Student: The target is ferredoxin Fer2.
Target sequence: MTGDQLPNIKVGRDAARDEGMDGEEETVTVEYLNYRVLVERDWDVEDEDLFEKAANTELDDTDHGTMEVGEYDYLLEAAEDHGYAWPFECRAASCANCAAFIKAGEVKMDMNLFLTDEEIEEMDLRLTCVAMPRSEGVKLVYGARRSDYLQQVVGEREV
Starting minibinder: SRSYRRRMRKRIKSERDYDLFVLRKFIREFRDLIRTTTSPAHRARYQRNLRKLQRLLAEALRRPQ

In silico complex, binder last:
């Protein structure tokens, strides 16, 4: 941890808050894909047709699908509310067990005590335990903890 | 509850008050983790994170409303 880039520590702020009551029921569709599928099928998280391939593959709903997520719903909790057991440990933005790659759309984290700026900005990683959708068309690959990169980094960084 | 916290995040209009709500929630969670963990390595990490959150809280309290 010493000498590493500082974590991108941010507190949730959003000027897009709606003054009216109409926004309380608004949701967006989030398309999700399990990183395990990429490993099993030798797909790359950077493939441009990743979600198209997933849609053309007979995958279980737990591995690929869509869910409706509210603007202030954390992605991890939304998955749990839909009956899915996405991976996590701390639920407090201090580890990478809930990490996902954001492949389309905008996602905002209320807090971050673990990911570096490079991991967020260049690898598009977000911590689903504190991450909320901020656009239509969100697509993400959950279970990023299984990636070779994070397996190495988590062991080195959590000590 | 999860539902209550979700509703509060939606209803808080002040950027400062939103940050305070989020920070106070996580400070409480790290205090609980420090109290209950049996791993010295995990406790040290949680203590470092708690100190970071306390600094952010102090910074947020200094912002004008």
């Amino acid at each position: 941890m010493t000498g590493d880039q500082l974590p991108n520590i941010k507190v949730g702020r959003d000027a897009a808050r709606d003054e009216g009551m109409d926004g309380e029921e608004e949701t967006v569709t989030v398309e999700y894909l399990n990183y395990r599928v990429l490993v099993e099928r030798d797909w790359d998280v950077e493939d441009e047709d990743l979600f198209e391939k997933a849609a053309n593959t007979e995958l279980d709903d737990t591995d690929h699908g869509t869910m409706e997520v509210g603007e202030y719903d954390y992605l991890l909790e939304a998955a749990e509310d839909h009956g899915y057991a996405w991976p996590f440990e701390c639920r407090a933005a201090s580890c990478a067990n809930c990490a996902a790659f954001i492949k389309a759309g905008e996602v905002k984290m209320d807090m971050n005590l673990f990911l570096t700026d490079e991991e967020i900005e260049e690898m598009d990683l977000r911590l689903t335990c504190v991450a909320m959708p901020r656009s239509e068309g969100v697509k993400l690959v959950y279970g990023a903890r299984r990636s070779d990169y994070l397996q190495q980094v988590v062991g080195e960084r959590e000590v | 509850s999860r539902s209550y916290r979700r509703r509060m995040r939606k209803r808080i209009k002040s950027e400062r008050d939103y940050d305070l709500f989020v920070l106070r929630k996580f400070i409480r969670e790290f205090r609980d983790l420090i109290r209950t963990t049996t791993s010295p390595a995990h406790r040290a990490r949680y203590q470092r994170n708690l100190r970071k959150l306390q600094r952010l809280l102090a910074e947020a309290l200094r912002r004008p409303q």
All structures and binding outcomes here are predictions, with no measurements behind them.

Binder L53, in helix 3, rests against target M111 and L113. Does L53V improve or worsen predicted binding?

Tutor: It improves it, so this mutant becomes the reference, the design to build on and compare against. Valine only grazes those residues, but the binder shifts and its Y46 meets target C90. The gain may come from that repositioning.

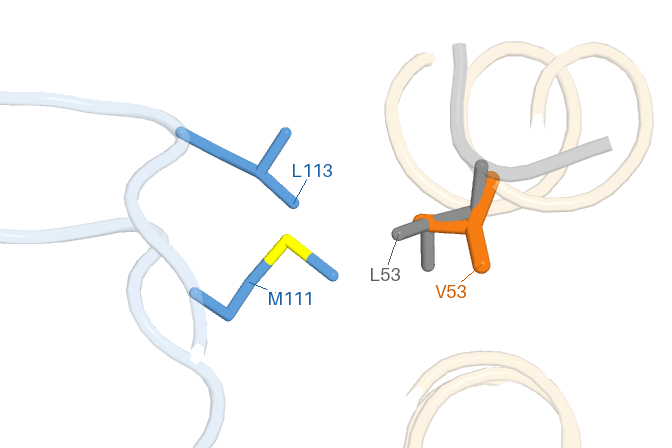
L53V beside target M111 and L113, with the old side chain gray, the new one orange and target residues blue. Dashes in these pictures mark polar contacts in a single prediction; a bond that most other predictions lack is treated as absent in the text.

Student: Binder F30, in helix 2, contacts target A92, S94 and L113. How would you categorise F30H?

Tutor: As strongly affinity-enhancing in the prediction, making it the new reference. Histidine keeps the A92 contact and hydrogen-bonds to S94. Binder F26 gains packing against target D110, as do binder K52 and V53 against L113. A compact polar ring probably suits the serine hydroxyl.

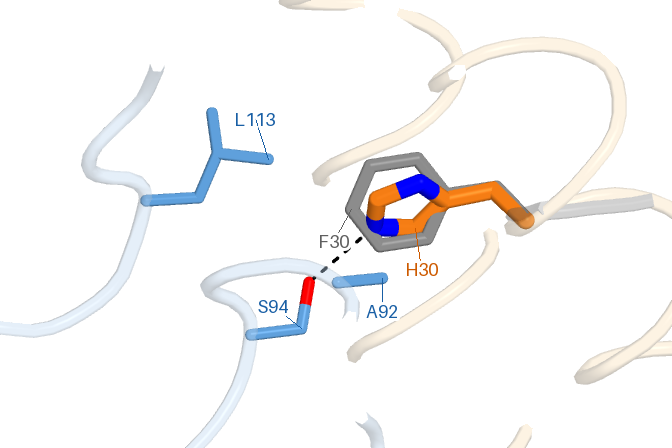
F30H beside target A92, S94 and L113.

Student: Binder L33, in helix 2, lies against target C90. In which direction does L33Y push predicted binding?

Tutor: Downward, so the reference stands. Tyrosine instead contacts and hydrogen-bonds to target E89, while the pose shifts and binder V53 loses its packing with target L113. The ring may be too bulky here.

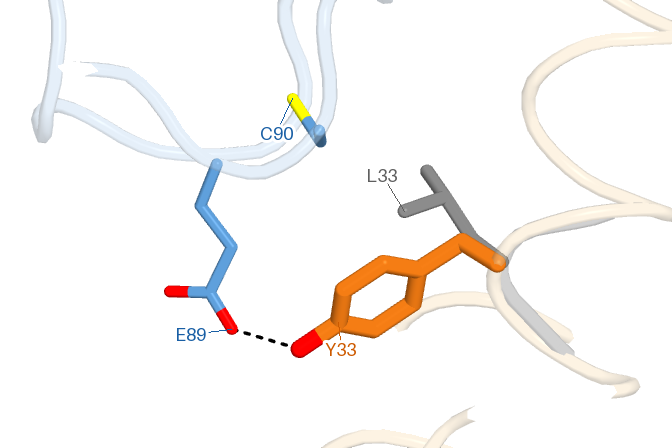
L33Y beside target E89 and C90.

Student: In helix 2, binder Y18 packs against and hydrogen-bonds to target D110, which binder V22 brushes. Do Y18N and V22Y help or hurt?

Tutor: They greatly worsen predicted binding. Asparagine has no stable partner, the new tyrosine only skims target Y74 and D110, and binder R2 loses its salt bridge to target E80. Asparagine is probably too short to reach D110, though either replacement could be responsible.

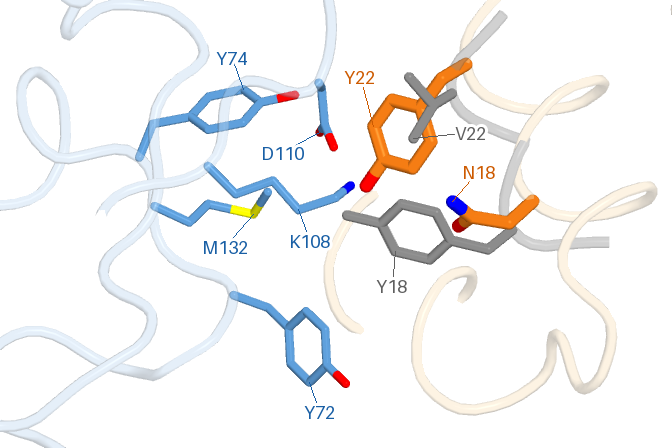
Y18N and V22Y near target Y74 and D110.

Student: Binder L23, in helix 2, grazes target M111. Which category fits L23V?

Tutor: Affinity-neutral, as modelled, so leucine stays. Valine also grazes M111, although the pose shifts and binder F26 leaves target D110. So marginal a contact probably contributes little.

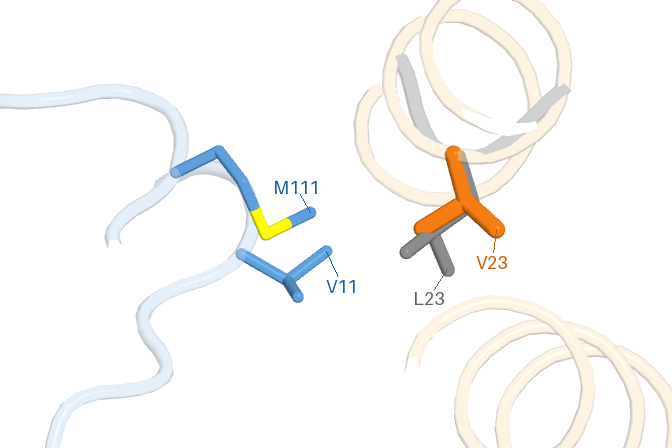
L23V near target V11 and M111.

Student: Binder R9, in helix 1, lies against target Y72 and Y74 and hydrogen-bonds to the Y72 backbone. Binder V53 contacts target L113. Which way do R9K and V53L move predicted binding?

Tutor: Upward, and both enter the reference. Lysine keeps the Y72 contacts, hydrogen-bonds to Y74 and forms a salt bridge with target D110. The restored leucine covers target M111 and L113, and binder K10 bonds to the backbone of target E24. The new charge pair may help, but neither replacement is isolated.

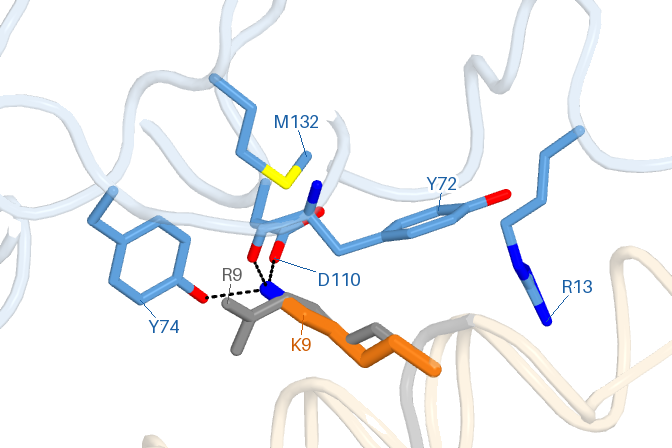
R9K near target Y72, Y74 and D110.

Student: In helix 2, binder D19 brushes target N8, and binder L33 rests on target C90. Are D19T and L33A an improvement?

Tutor: No, predicted binding worsens. Threonine has no lasting contact and alanine still reaches C90. Binder K25, F26 and E29 gain contacts, but links to target E24 and V159 go. Alanine may bury less surface, though the cause is unresolved.

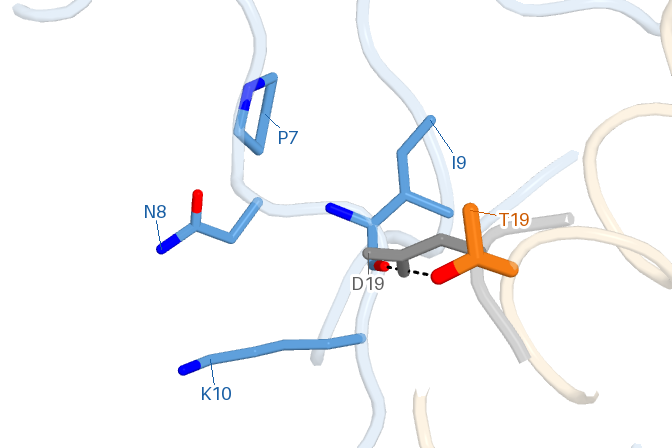
D19T near target P7, N8 and K10.

Student: Binder L23 skims target M111, while binder L53 sits against target M111 and L113. How do you classify L23I with L53W?

Tutor: As strongly affinity-reducing in the prediction. Isoleucine still skims M111 and tryptophan adds target A92, but the binder moves, its H30 losing the bond to target S94 and its F26 leaving M111. Crowding by the large indole is a plausible cause.

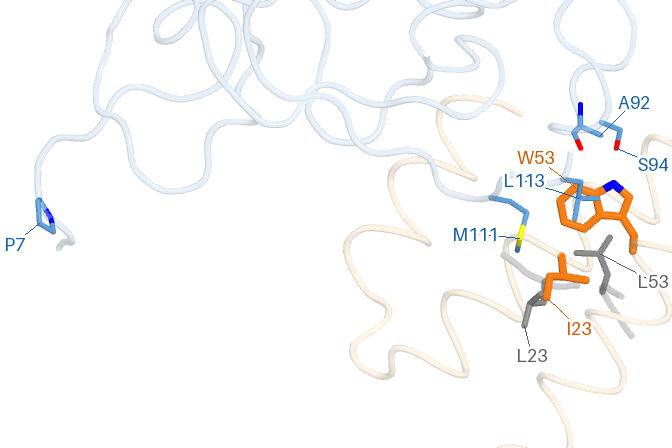
L23I and L53W near target A92, M111 and L113.

Student: Binder Y18 hydrogen-bonds to target D110, and both it and binder V22 pack there. Where do Y18E and V22A send predicted binding?

Tutor: Sharply downward. Glutamate merely brushes target K108, alanine hardly reaches D110, and bonds to the backbones of target Y72 and E24 disappear. Lost packing and repulsion between the two acids could both contribute.

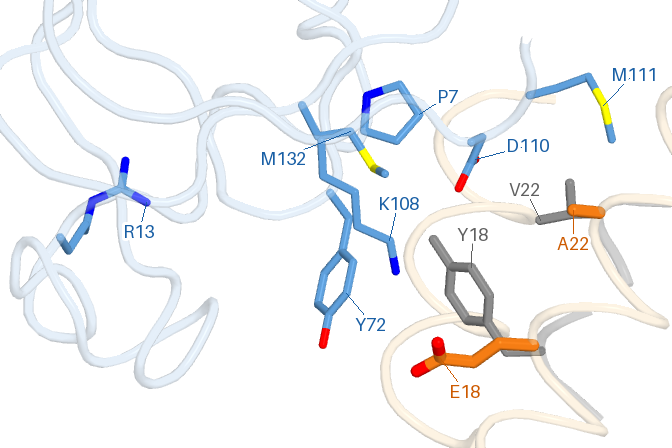
Y18E and V22A near target K108 and D110.

Student: Binder Y18 bonds to target D110, and binder H42, in helix 3, to target E158. Do Y18R and H42N improve or worsen things?

Tutor: They worsen computed binding. Arginine forms a salt bridge with D110, but asparagine only grazes target E89 and E158. The pose shifts, costing binder R2 its bridges to target E77 and E80. One new charge pair apparently cannot offset those losses.

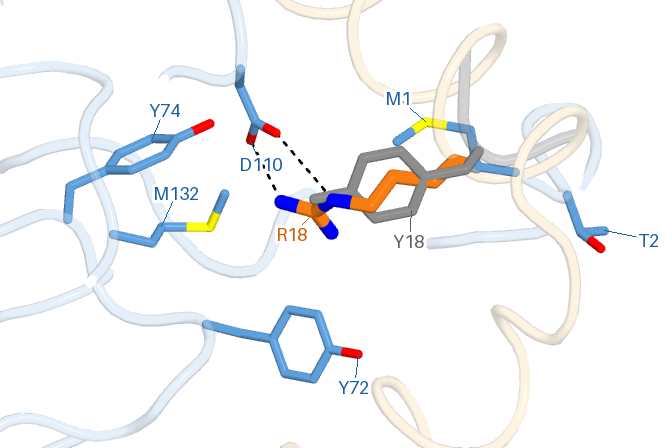
Y18R near target Y74 and D110.

Student: Binder A41, in helix 3, touches target V159. How would you categorise A41L?

Tutor: As neutral for predicted affinity. Leucine also touches V159, whose backbone gains a bond from binder R48, while contacts with target E24 and L6 lapse. The target's chain end probably leaves room for either size.

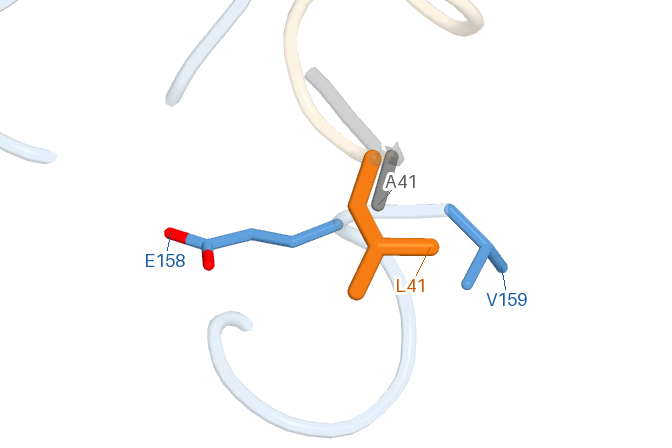
A41L beside target E158 and V159.

Student: Binder I12, in a loop, has no consistent target contact. In which direction does I12Y push predicted binding?

Tutor: Downward. Tyrosine finds no partner either, so local contacts do not explain it. The effect may be indirect, since the pose shifts and binder R2 loses its bridges to target E77 and E80.

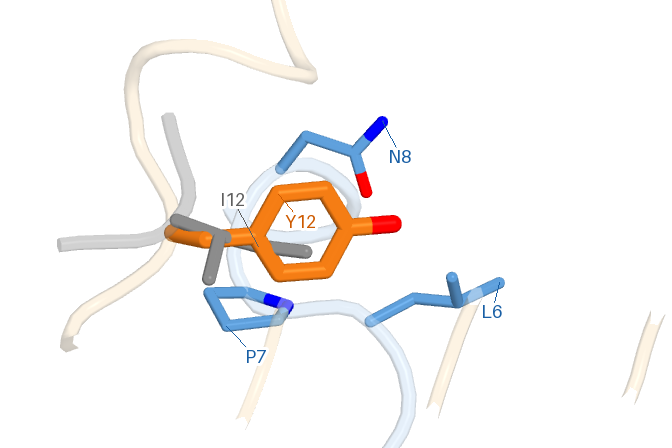
I12Y with target L6, P7 and N8.

Student: Binder R5, in helix 1, lies on target Y74 and pairs with target E77. Does R5Y help or hurt?

Tutor: Neither; the prediction looks neutral. Tyrosine packs against Y74 and hydrogen-bonds to it, perhaps compensating for the lost salt bridge. The reference keeps arginine.

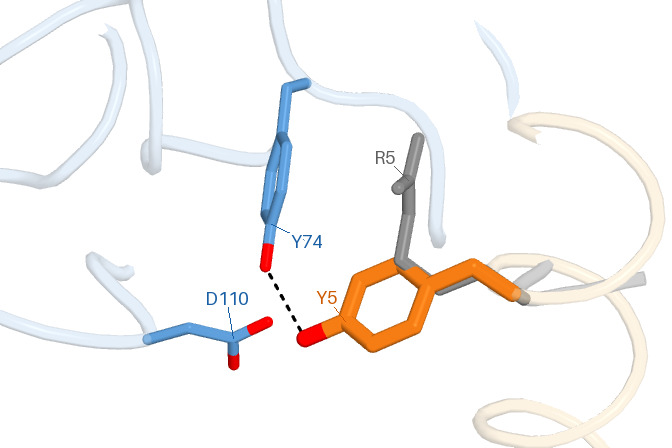
R5Y near target Y74 and D110.

Student: Binder D19 lightly touches target N8. Which category fits D19Q?

Tutor: Affinity-neutral, as computed. Glutamine has no regular partner, and packing with target V159 and L6 drops away elsewhere. The aspartate's charge seems dispensable.

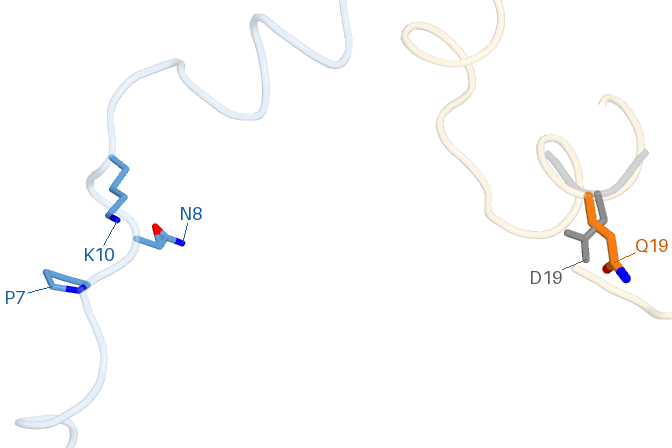
D19Q near target P7, N8 and K10.

Student: Binder R5 contacts target Y74 and E77, while binder F26, in helix 2, nestles against target A92, M111 and V130. Where do R5Y and F26I move predicted binding?

Tutor: Nowhere much. Tyrosine again bonds to Y74. Isoleucine retains only M111, against which binder L23 now also packs. Since R5Y alone is neutral, a smaller hydrophobic residue appears acceptable at 26.

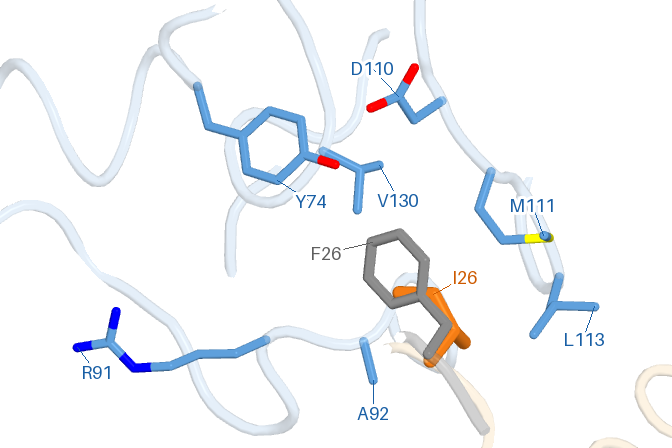
F26I near target A92, M111 and V130.

Student: Binder K52, in helix 3, just reaches target L113. Is predicted binding better or worse with K52E?

Tutor: About the same. Glutamate makes no persistent contact, and links to target E24 and L6 lapse. This position is probably too peripheral for charge reversal to matter.

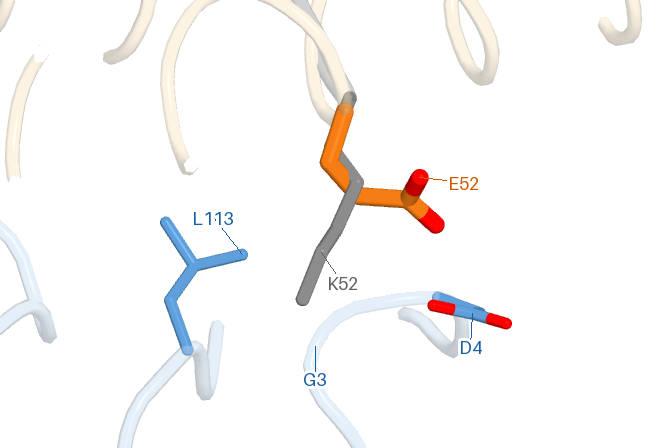
K52E near target D4 and L113.

Student: Binder R6, in helix 1, forms salt bridges with target E25 and D73. Binder H30 touches target A92 and bonds to S94. How do you classify R6Y with H30Y?

Tutor: As strongly reducing predicted affinity. Binder Y6 lies against target E25, G70, Y72 and D73 without salt bridges. Binder Y30 keeps histidine's contacts, adding target L113 and a bond to the A92 backbone, but contacts with target C90, E158 and V159 are lost elsewhere. Lost charge, added bulk or both may be responsible.

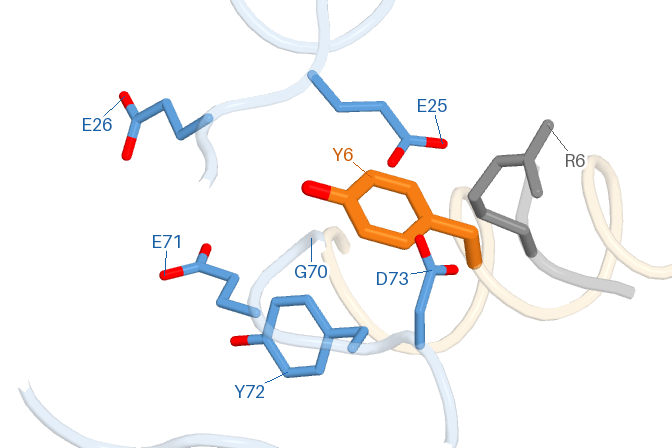
R6Y near target E25, G70, Y72 and D73.

Student: Binder K9 engages target Y72, Y74 and D110, while binder E29, in helix 2, grazes target R91 and A92. Which way do K9R and E29D push predicted binding?

Tutor: It stays roughly put. Arginine contacts both tyrosines without the D110 bridge, and aspartate grazes the same pair as before. That cautions against crediting the earlier gain to lysine alone.

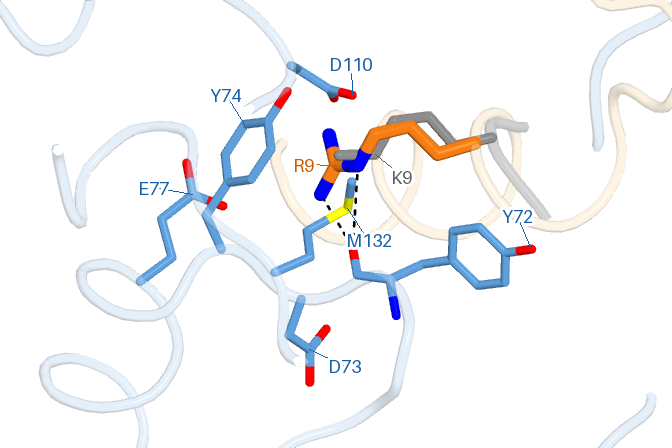
K9R near target Y72, Y74 and D110.

Student: Binder K10, in helix 1, rests on target Y72 and bonds to the backbone of target E24. Does K10R improve or worsen predicted binding?

Tutor: Neither. Arginine keeps Y72 but loses the E24 bond, and contacts with target E158 and L6 fade elsewhere, suggesting that none of those three is essential.

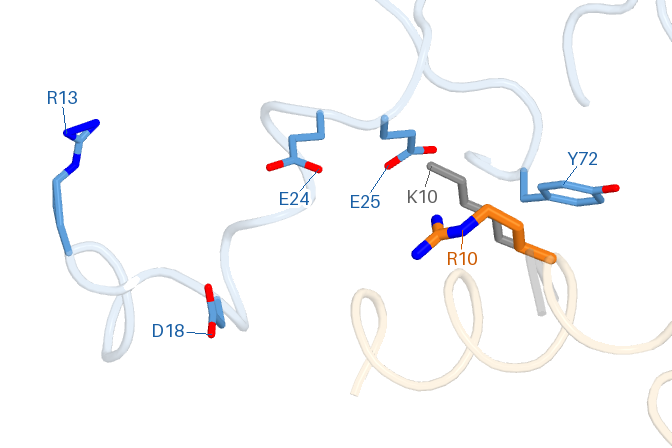
K10R near target E24 and Y72.

Student: Which design is best overall?

Tutor: The reference carrying R9K and F30H, with leucine back at 53. It is predicted to bind far better than the start, and its interface is modelled with confidence.
Its sequence: SRSYRRRMKKRIKSERDYDLFVLRKFIREHRDLIRTTTSPAHRARYQRNLRKLQRLLAEALRRPQ

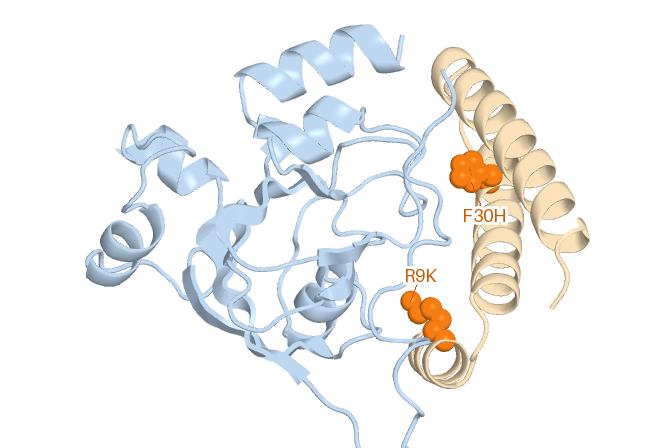
The whole final complex, with the target pale blue, the binder pale orange and side chains differing from the start as orange spheres.

Student: What does this target want from a binder?

Tutor: The predictions favor a positive face on helix 1, with binder R2 and R6 meeting target E25, D73, E77, E80 and D81, and lysine or arginine at 9 and 10 beside target Y72. In helix 2, they favor binder Y18 and V22 against target D110, a hydrophobic residue at 26 by target M111, and leucine at 33 by target C90. The clearest preference is for compact, polar histidine at 30, bonding to target S94. In helix 3, leucine or valine at 53 suits target M111 and L113.

Binder positions 5, 19, 23, 41 and 52 each tolerate a replacement. The predictions disfavor tyrosine at 12 or 33. On the less certain evidence of paired replacements, they also argue against giving up binder Y18 or R6, and against larger rings at 30 and 53.